# Side-chain replacements in a minibinder against a MutT/nudix-family hydrolase

The target is a MutT/nudix-family hydrolase from Burkholderiales.

Target sequence: MEPQPHPSTPVRRSMRLVLLNGRDELLLMKVALPDRTFWCTIGGGMDAGETPQQAARRELREETGLTDRDVVWGPPVWYGEHRLQRDGVLTLHQETFLLVRTVCTDVSTDRMTEQERQVVKSFKWWSLAALKKTREFVVPPSLVRHLEPLLAGAIPSHTLQIDLGNERRPA

Starting binder sequence: MKYRFKYDYFDEDGKEPDVTIEVEKEDLLKVYKELKEELKKTKNRKEAKNLLAMIIALEIIMWKLKEEEQ

In silico complex, binder last:
């Protein structure tokens, strides 16, 4: 018998793409919200009725213009949960990170949704070295800790649970 | 050892990638790193895509190894 879920907490599931080019650089997108700016992996929430695979393909196309022909899909290397509160509603966010590889270097935002266009400011291929040196905010905070062994060939033997950080508390 | 690989996490309505990689288990990490170094040197797009498929296949194999019985 599965432990009872938290019935009063809505769940939002997201598919994130650890998208690497041929130089093992990671594609991140810069998101600017009214109260914070940060870099995060591409991807986003699953729509109603989507499988994880459908969501991953849709997010890839919307955010980069790439399709199945442009990438090779790998395994779900990381999983994490964090709780976020907005307008008094606590939501459990469940994020699955898929390893994805491409030989393409150019991305297109032509298919990005209008909502994403308002907050997504740019895309950049980040080397591990640049990620370790940057003073810009990168989410999840644990990204470099888990990316470094991954790039060194320590592929998790099953999906690794990672810390996504908690919502930053007010002062 | 040969790995006949099917990975159905991203199948397209029953079509699965079918990749065979011949590598000894103790050599997986070495071969993986060699393929990634070769990818960096490769200028031909077709060859690069082939290397990428092999790299991803090894990543999937390493991700699955705990679940395989001897």
């Amino acid at each position: 018998m599965e432990p009872q879920p938290h019935p009063s907490t809505p769940v939002r599931r997201s598919m994130r793409l650890v998208l690497l080019n041929g130089r093992d650089e990671l594609l991140l997108m810069k998101v600017a919200l009214p109260d914070r700016t940060f870099w995060c992996t591409i991807g986003g929430g699953m729509d109603a009725g989507e499988t994880p695979q459908q969501a991953a393909r849709r997010e890839l196309r919307e955010e980069t213009g790439l399709t199945d022909r442009d990438v090779v899909w790998g395994p779900p290397v990381w999983y994490g949960e964090h709780r976020l509160q907005r307008d008094g509603v606590l939501t459990l966010h469940q994020e699955t990170f898929l390893l994805v590889r491409t030989v393409c270097t150019d991305v297109s935002t032509d298919r990005m949704t209008e909502q994403e266009r308002q907050v997504v400011k740019s895309f950049k291929w980040w080397s591990l070295a640049a990620l370790k040196k940057t003073r810009e905010f990168v989410v999840p905070p644990s990204l470099v800790r888990h990316l470094e062994p991954l790039l060194a060939g320590a592929i998790p033997s099953h999906t690794l649970q990672i810390d996504l950080g908690n919502e930053r508390r007010p002062a | 050892m040969k790995y006949r690989f099917k990975y159905d996490y991203f199948d397209e309505d029953g079509k699965e990638p079918d990749v065979t990689i011949e590598v000894e288990k103790e050599d997986l990490l070495k071969v993986y790193k060699e393929l990634k170094e070769e990818l960096k040197k490769t200028k031909n797009r077709k060859e690069a895509k082939n290397l990428l498929a092999m790299i991803i296949a090894l990543e999937i194999i390493m991700w699955k190894l705990k679940e395989e019985e001897q």

Every structure and binding outcome here is a computed prediction, and none has been measured.

## Y7W+L39Y+I56F+W63Y

In the starting binder, the first working design, Tyr7 has no steady contact and Leu39 touches target Gly22. Ile56 lies against the target's Val72–Gly74 stretch and Arg101, while Trp63 rests on Pro75, Pro76 and His158 and hydrogen-bonds to Thr159 and the Pro76 backbone.

The variant is likely to bind far less avidly than the working design and is dropped. No reliable complex emerges, so crowding by the larger rings is only a conjecture.

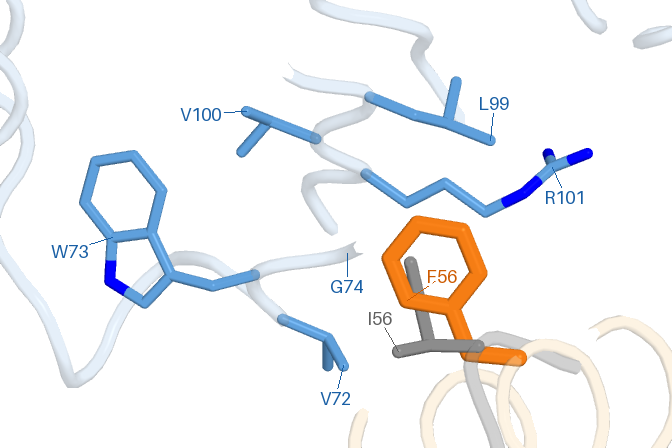
I56F beside target Val72, Trp73 and Arg101, with the old side chain gray, the new one orange and target residues blue. Only one of the repeated predictions is pictured each time, with dashes for its possible hydrogen bonds; the discussion ignores those that don't recur across predictions.

## Y9F+F10Y+E59D+W63S

Binder loop residue Tyr9 touches target Pro76, and Phe10 sits among Gln53, Ala56, Arg57, Trp73 and Leu98. On the binder's second helix, Glu59 forms a salt bridge with Arg101, and Trp63 covers Pro75 and Pro76.

Calculations indicate that these replacements disfavor complex formation, and they are not kept. Asp59 preserves the salt bridge, Ser63 hydrogen-bonds to the target's Pro156 backbone, and Phe9 reaches Trp73 and Leu98. Tyr10 retains only Trp73, so thinner packing may contribute.

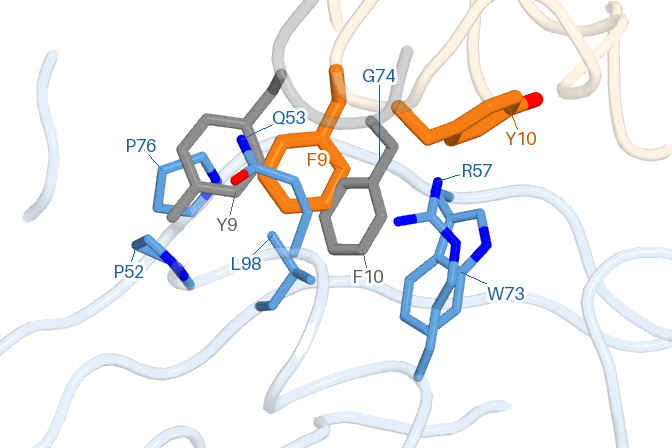
F10Y and Y9F near target Gln53, Arg57, Trp73 and Leu98.

## Y7M+K40H+K49V+I56W

Binder Tyr7 has no regular partner, Lys40 grazes target Gly22, and Lys49 brushes Arg69 and Val103. Only Ile56 is well engaged, against Val72–Gly74 and Arg101.

The combination is likely a major setback and is discarded. The binder cannot be placed with confidence. Tryptophan may be too bulky where the helix meets the target strand, though the other replacements could also be responsible.

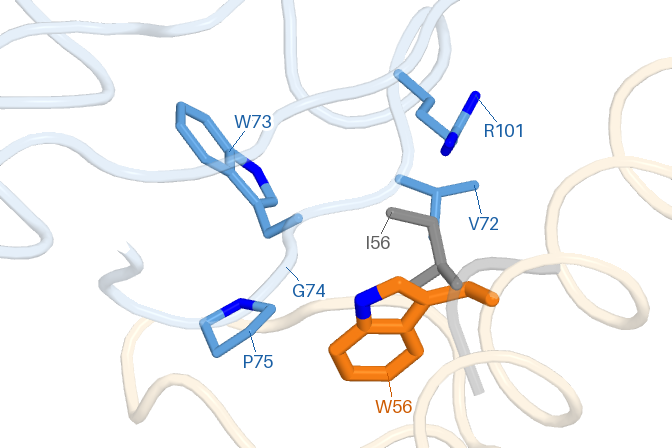
I56W against target Val72, Trp73, Gly74 and Arg101.

## K36R+I56L+I60S+W63F

Lys36, on the binder's first helix, pairs with target Asp24. Ile56 covers Val72–Gly74, and Ile60 and Trp63 share Pro75.

This variant is predicted to engage the target much less strongly, so the working design stands. Arg36 keeps the salt bridge, but Leu56 releases Trp73 and Gly74, Ser60 loses contact, and Phe63 lacks the indole's hydrogen bonding. The loss plausibly reflects poorer coverage around Gly74 and Pro75.

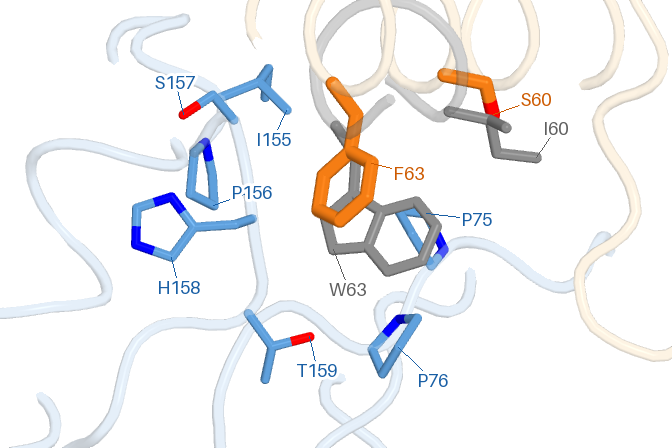
W63F and I60S near target Pro75, Pro76 and His158.

## Y9H+D11E+L29K+E59P

Binder Tyr9 touches target Pro76, Asp11 skims Arg57, and Leu29 meets Gly153. Glu59 pairs with Arg101 and lies against Leu99 and Ile155.

The variant is likely to bind about as well as the working design and is not adopted. Pro59 gives up the salt bridge and touches Gly153, His9 moves to Gly74, and Lys29 disengages. New contacts from binder Tyr7 to Pro75 and Tyr32 to Leu151 and Ala152 may compensate. The tolerance is surprising, since proline usually disrupts a helix.

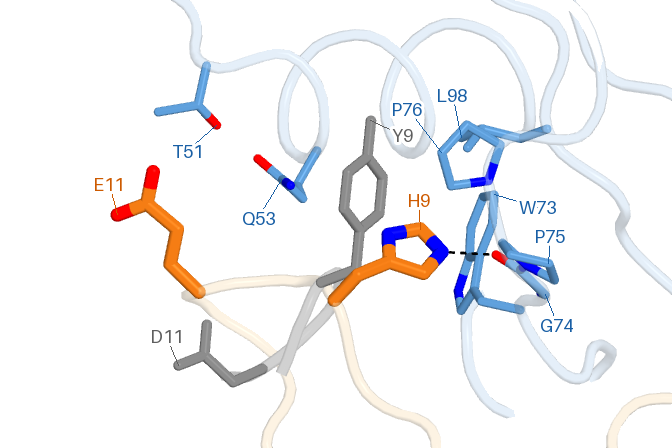
Y9H and D11E near target Gln53, Gly74 and Pro76.

## L39N+R45Y+I55W+I60L

Binder Leu39, Ile55 and Ile60 rest on target Gly22, Arg101 and Pro75, respectively. Arg45 only just reaches Val103 and Cys104.

Calculations indicate that this set strongly disfavors complex formation, and it is dropped. Without a credible model of the complex, the effects of added bulk, added polarity and altered branching cannot be separated.

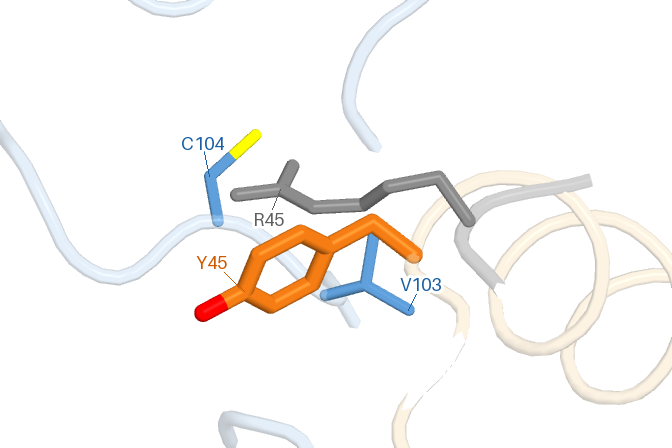
R45Y beside target Val103 and Cys104.

## Y7T+R45F+I55V+I56Y

Binder Tyr7 is unengaged and Arg45 lies at the fringe of target Val103. Ile55 and Ile56 both touch Arg101, with Ile56 extending over Val72–Gly74.

The candidate is likely a setback and is not retained. Yet Phe45 spreads over target Arg69–Val72, and Tyr56 hydrogen-bonds to the target backbone and reaches Leu99 and Ile155. Meanwhile Val55 nearly leaves Arg101, and binder Tyr32 loses its hydrogen bond to that residue. Accommodating the rings may cost more than their contacts return.

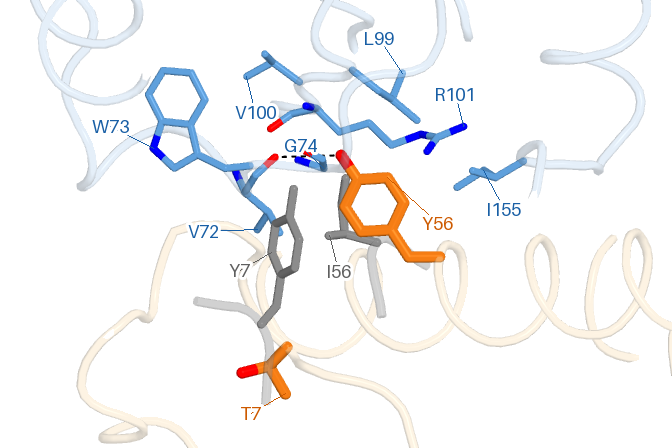
I56Y and Y7T near target Val72, Gly74, Leu99 and Arg101.

## F10Y+R45H+M62R+W63A

Binder Phe10 occupies the patch around target Trp73, and Arg45 grazes Val103. Met62 leans on Ile155, and Trp63 covers Pro75, Pro76 and His158.

The variant is predicted to engage the target more strongly and becomes the working design. His45 touches Val103 and hydrogen-bonds to the Arg69 backbone, Arg62 bonds to the Ala152 backbone, and binder Lys49 gains a bond to the Asp68 backbone. Tyr10 keeps only a backbone hydrogen bond to Arg57, while Ala63 sits against Ile155 and Ser157. Polar anchors at both ends of the helix may outweigh the lost aromatic packing, although no replacement can be credited alone.

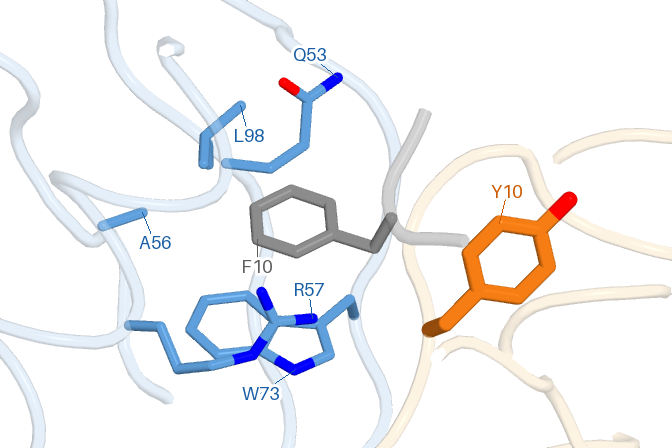
F10Y near target Gln53, Arg57, Trp73 and Leu98.

## P17E+Y32L+H45E+A48S

Binder Pro17 makes no lasting contact. Tyr32 hydrogen-bonds to target Arg101 and touches Gly153, His45 bonds to the Arg69 backbone, and Ala48 meets Val103.

This variant is likely to bind far less avidly than the working design and is discarded. Ser48 still touches Val103, but Leu32 loses the target and Glu45 brings a negative charge near Asp70. Repulsion and the lost hydrogen bonds are reasonable explanations.

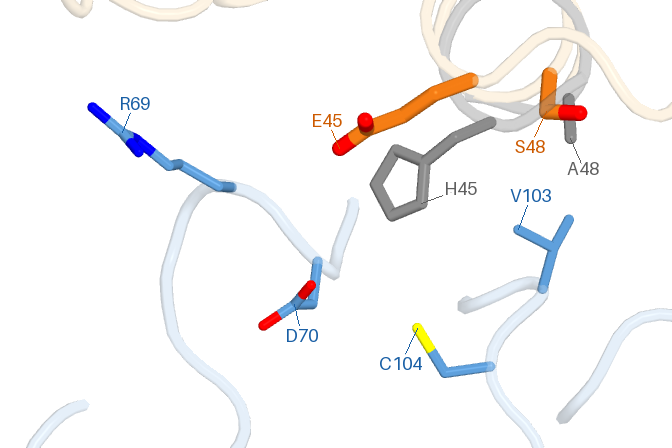
H45E and A48S near target Arg69, Asp70 and Val103.

## A48G+K49L+N50K+E59D

Binder Ala48 touches target Val103, and Lys49 hydrogen-bonds to the backbone at Asp68 and Arg69. Asn50 has no stable partner, and Glu59 pairs with Arg101.

Calculations indicate that the set is neutral toward complex formation, so the working design stays. Leu49 trades hydrogen bonds for packing on Asp70, Val71 and Val103. Asp59 keeps the salt bridge but leaves Gly153, and Gly48 scarcely reaches Val103. Gains and losses may cancel.

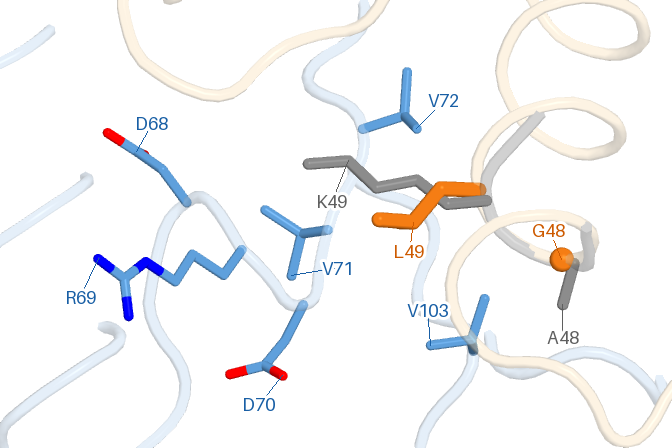
K49L and A48G near target Arg69, Asp70, Val71 and Val103.

## Y32W+K49L+L52A+I56T

Binder Tyr32 hydrogen-bonds to target Arg101, and Lys49 to the Asp68 and Arg69 backbone. Leu52 and Ile56 both lie against Val72 and Arg101.

The combination is likely an improvement and becomes the working design. Trp32 lies across target Leu151, Ala152 and Gly153, and Leu49 meets the hydrophobic Val71, Val72 and Val103. Ala52 still touches Arg101, and Thr56 now hydrogen-bonds to it. Smaller central side chains may suit the long arginine while flanking residues supply the packing. K49L also appeared in a neutral candidate, so its effect cannot be judged apart from its companions.

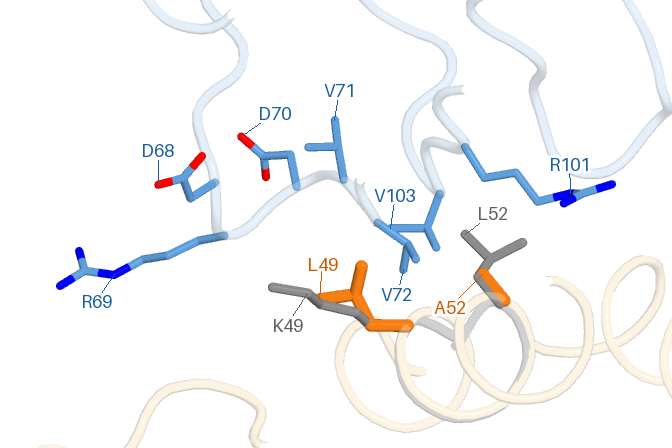
K49L and L52A near target Val71, Val72, Arg101 and Val103.

## Y9F+L28I+L39F+I60V

Binder Tyr9 and Leu28 have no persistent contact in the working design. Leu39 touches target Gly22, and Ile60 touches Pro75.

The variant is predicted to engage the target about as strongly and is not carried forward. Phe39 and Val60 keep their predecessors' partners, suggesting that both sites accept some nonpolar variation. Phe9 gains Gln53, Trp73 and Leu98 without an evident net benefit.

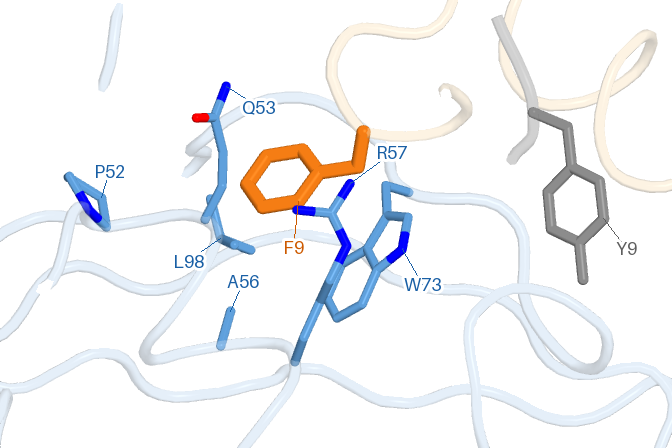
Y9F near target Gln53, Trp73 and Leu98, with the old binder laid onto the new pose.

## Y9L+A53N+T56S+E59N

Binder Tyr9 is unengaged, and Ala53 sits against target Val72. Thr56 and Glu59 both hold Arg101, by a hydrogen bond and a salt bridge.

This variant is likely to bind far less avidly and is dropped. No dependable bound arrangement is found. Asparagine may fit poorly against Val72, and altering both Arg101 partners could add to the cost. The lost charge is an incomplete explanation, since an earlier candidate tolerated Pro59.

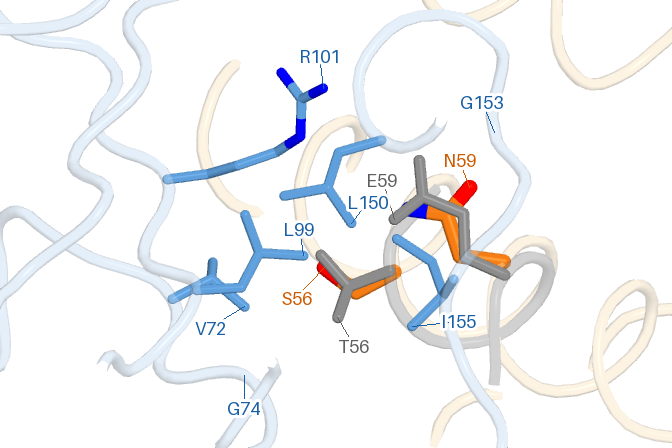
E59N and T56S near target Val72, Arg101 and Ile155.

## A48V+E59H+I60R+R62D

Binder Ala48 meets target Val103, Glu59 pairs with Arg101, and Ile60 rests on Pro75. Arg62 skims Ala152–Ala154.

Calculations indicate that these replacements strongly disfavor complex formation, and none is kept. The binder's placement is uncertain, but exchanging an acid for histidine and adding an arginine next door could make this face unsuited to target Arg101.

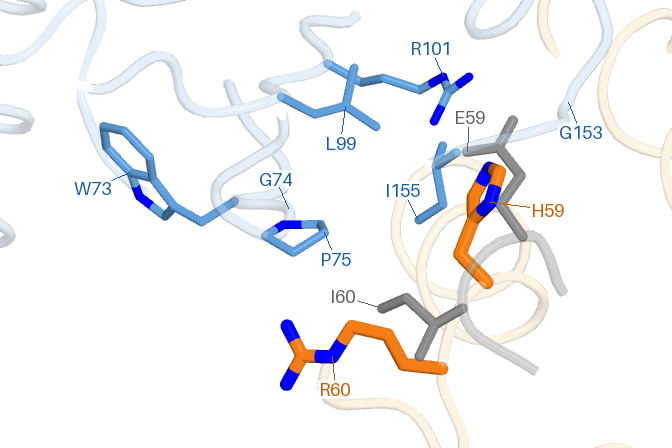
E59H and I60R near target Pro75, Leu99 and Arg101, with the variant laid onto the earlier design's pose.

## Y9W+W32F+A52Y+A63Q

Binder Tyr9 lacks a steady partner, while Trp32 covers target Leu151–Gly153. The small Ala52 and Ala63 touch Arg101 and Ser157, respectively.

The candidate is likely a major setback and is discarded. Trp9 reaches the Trp73 patch, Gln63 touches Ala154 and Ile155, and Tyr52 hydrogen-bonds to the Asn21 backbone. However, Phe32 disengages, binder Lys36 loses its salt bridge with Asp24, and Leu39 leaves Gly22. The bulky Tyr52 may pry the first helix away.

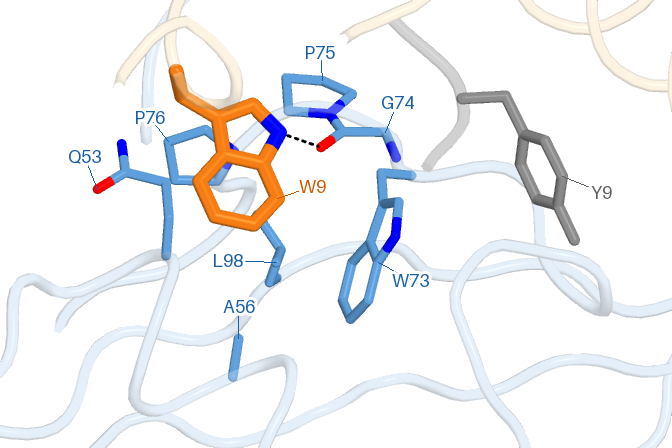
Y9W near target Gln53, Trp73, Pro76 and Leu98, with the old binder laid onto the new pose.

## L49I+A53S+E59K+E67K

Binder Leu49 covers target Val71, Val72 and Val103, and Ala53 adjoins Val72. Glu59 pairs with Arg101, and Glu67 touches Ser157.

The variant is predicted to engage the target much less strongly and is not adopted. No trustworthy complex is obtained. Lys59 would face Arg101 with a like charge, a plausible penalty, though the changes beside Val72 may also matter.

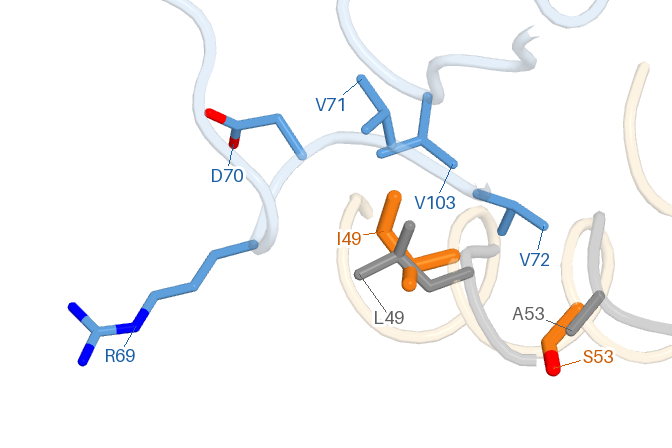
L49I and A53S near target Val71, Val72 and Val103, with the variant laid onto the earlier design's pose.

## The final design and what the target favors

The best design combines F10Y+R45H+M62R+W63A with Y32W+K49L+L52A+I56T. It is predicted to bind better than the starting design, with a confidently modelled interface.

Final binder sequence: MKYRFKYDYYDEDGKEPDVTIEVEKEDLLKVWKELKEELKKTKNHKEALNLAAMITALEIIRAKLKEEEQ

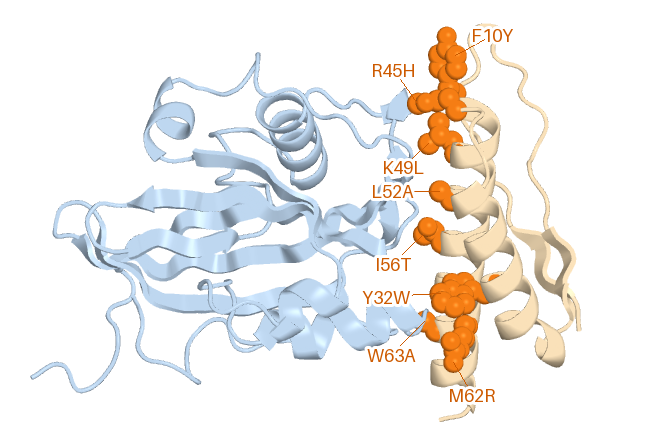
The final complex, with the target pale blue, the binder pale orange and side chains that differ from the start as orange spheres.

Because replacements came in groups, these preferences are inferences. The predictions favor a helix that surrounds target Arg101 with compact or complementary side chains: alanine at binder position 52, threonine at 56 and an acid at 59, although one candidate tolerates proline there. The target's Val71, Val72 and Val103 suit nonpolar partners, here Ala48, Leu49 and Ala53. Binder His45 bonds to the Arg69 backbone, isoleucine or valine at 60 covers Pro75, and alanine suffices at 63. On the first helix, the favored arrangement has Trp32 over target Leu151–Gly153 and Lys36 paired with Asp24.

The predictions argue against aromatic bulk at binder positions 52 and 56, leucine or phenylalanine at 32, and polar residues at 53 or 60. They also disfavor a positive charge facing target Arg101 from position 59 or a negative one facing Asp70 from position 45. Extra packing by the binder's loop around target Trp73 brings no clear predicted gain.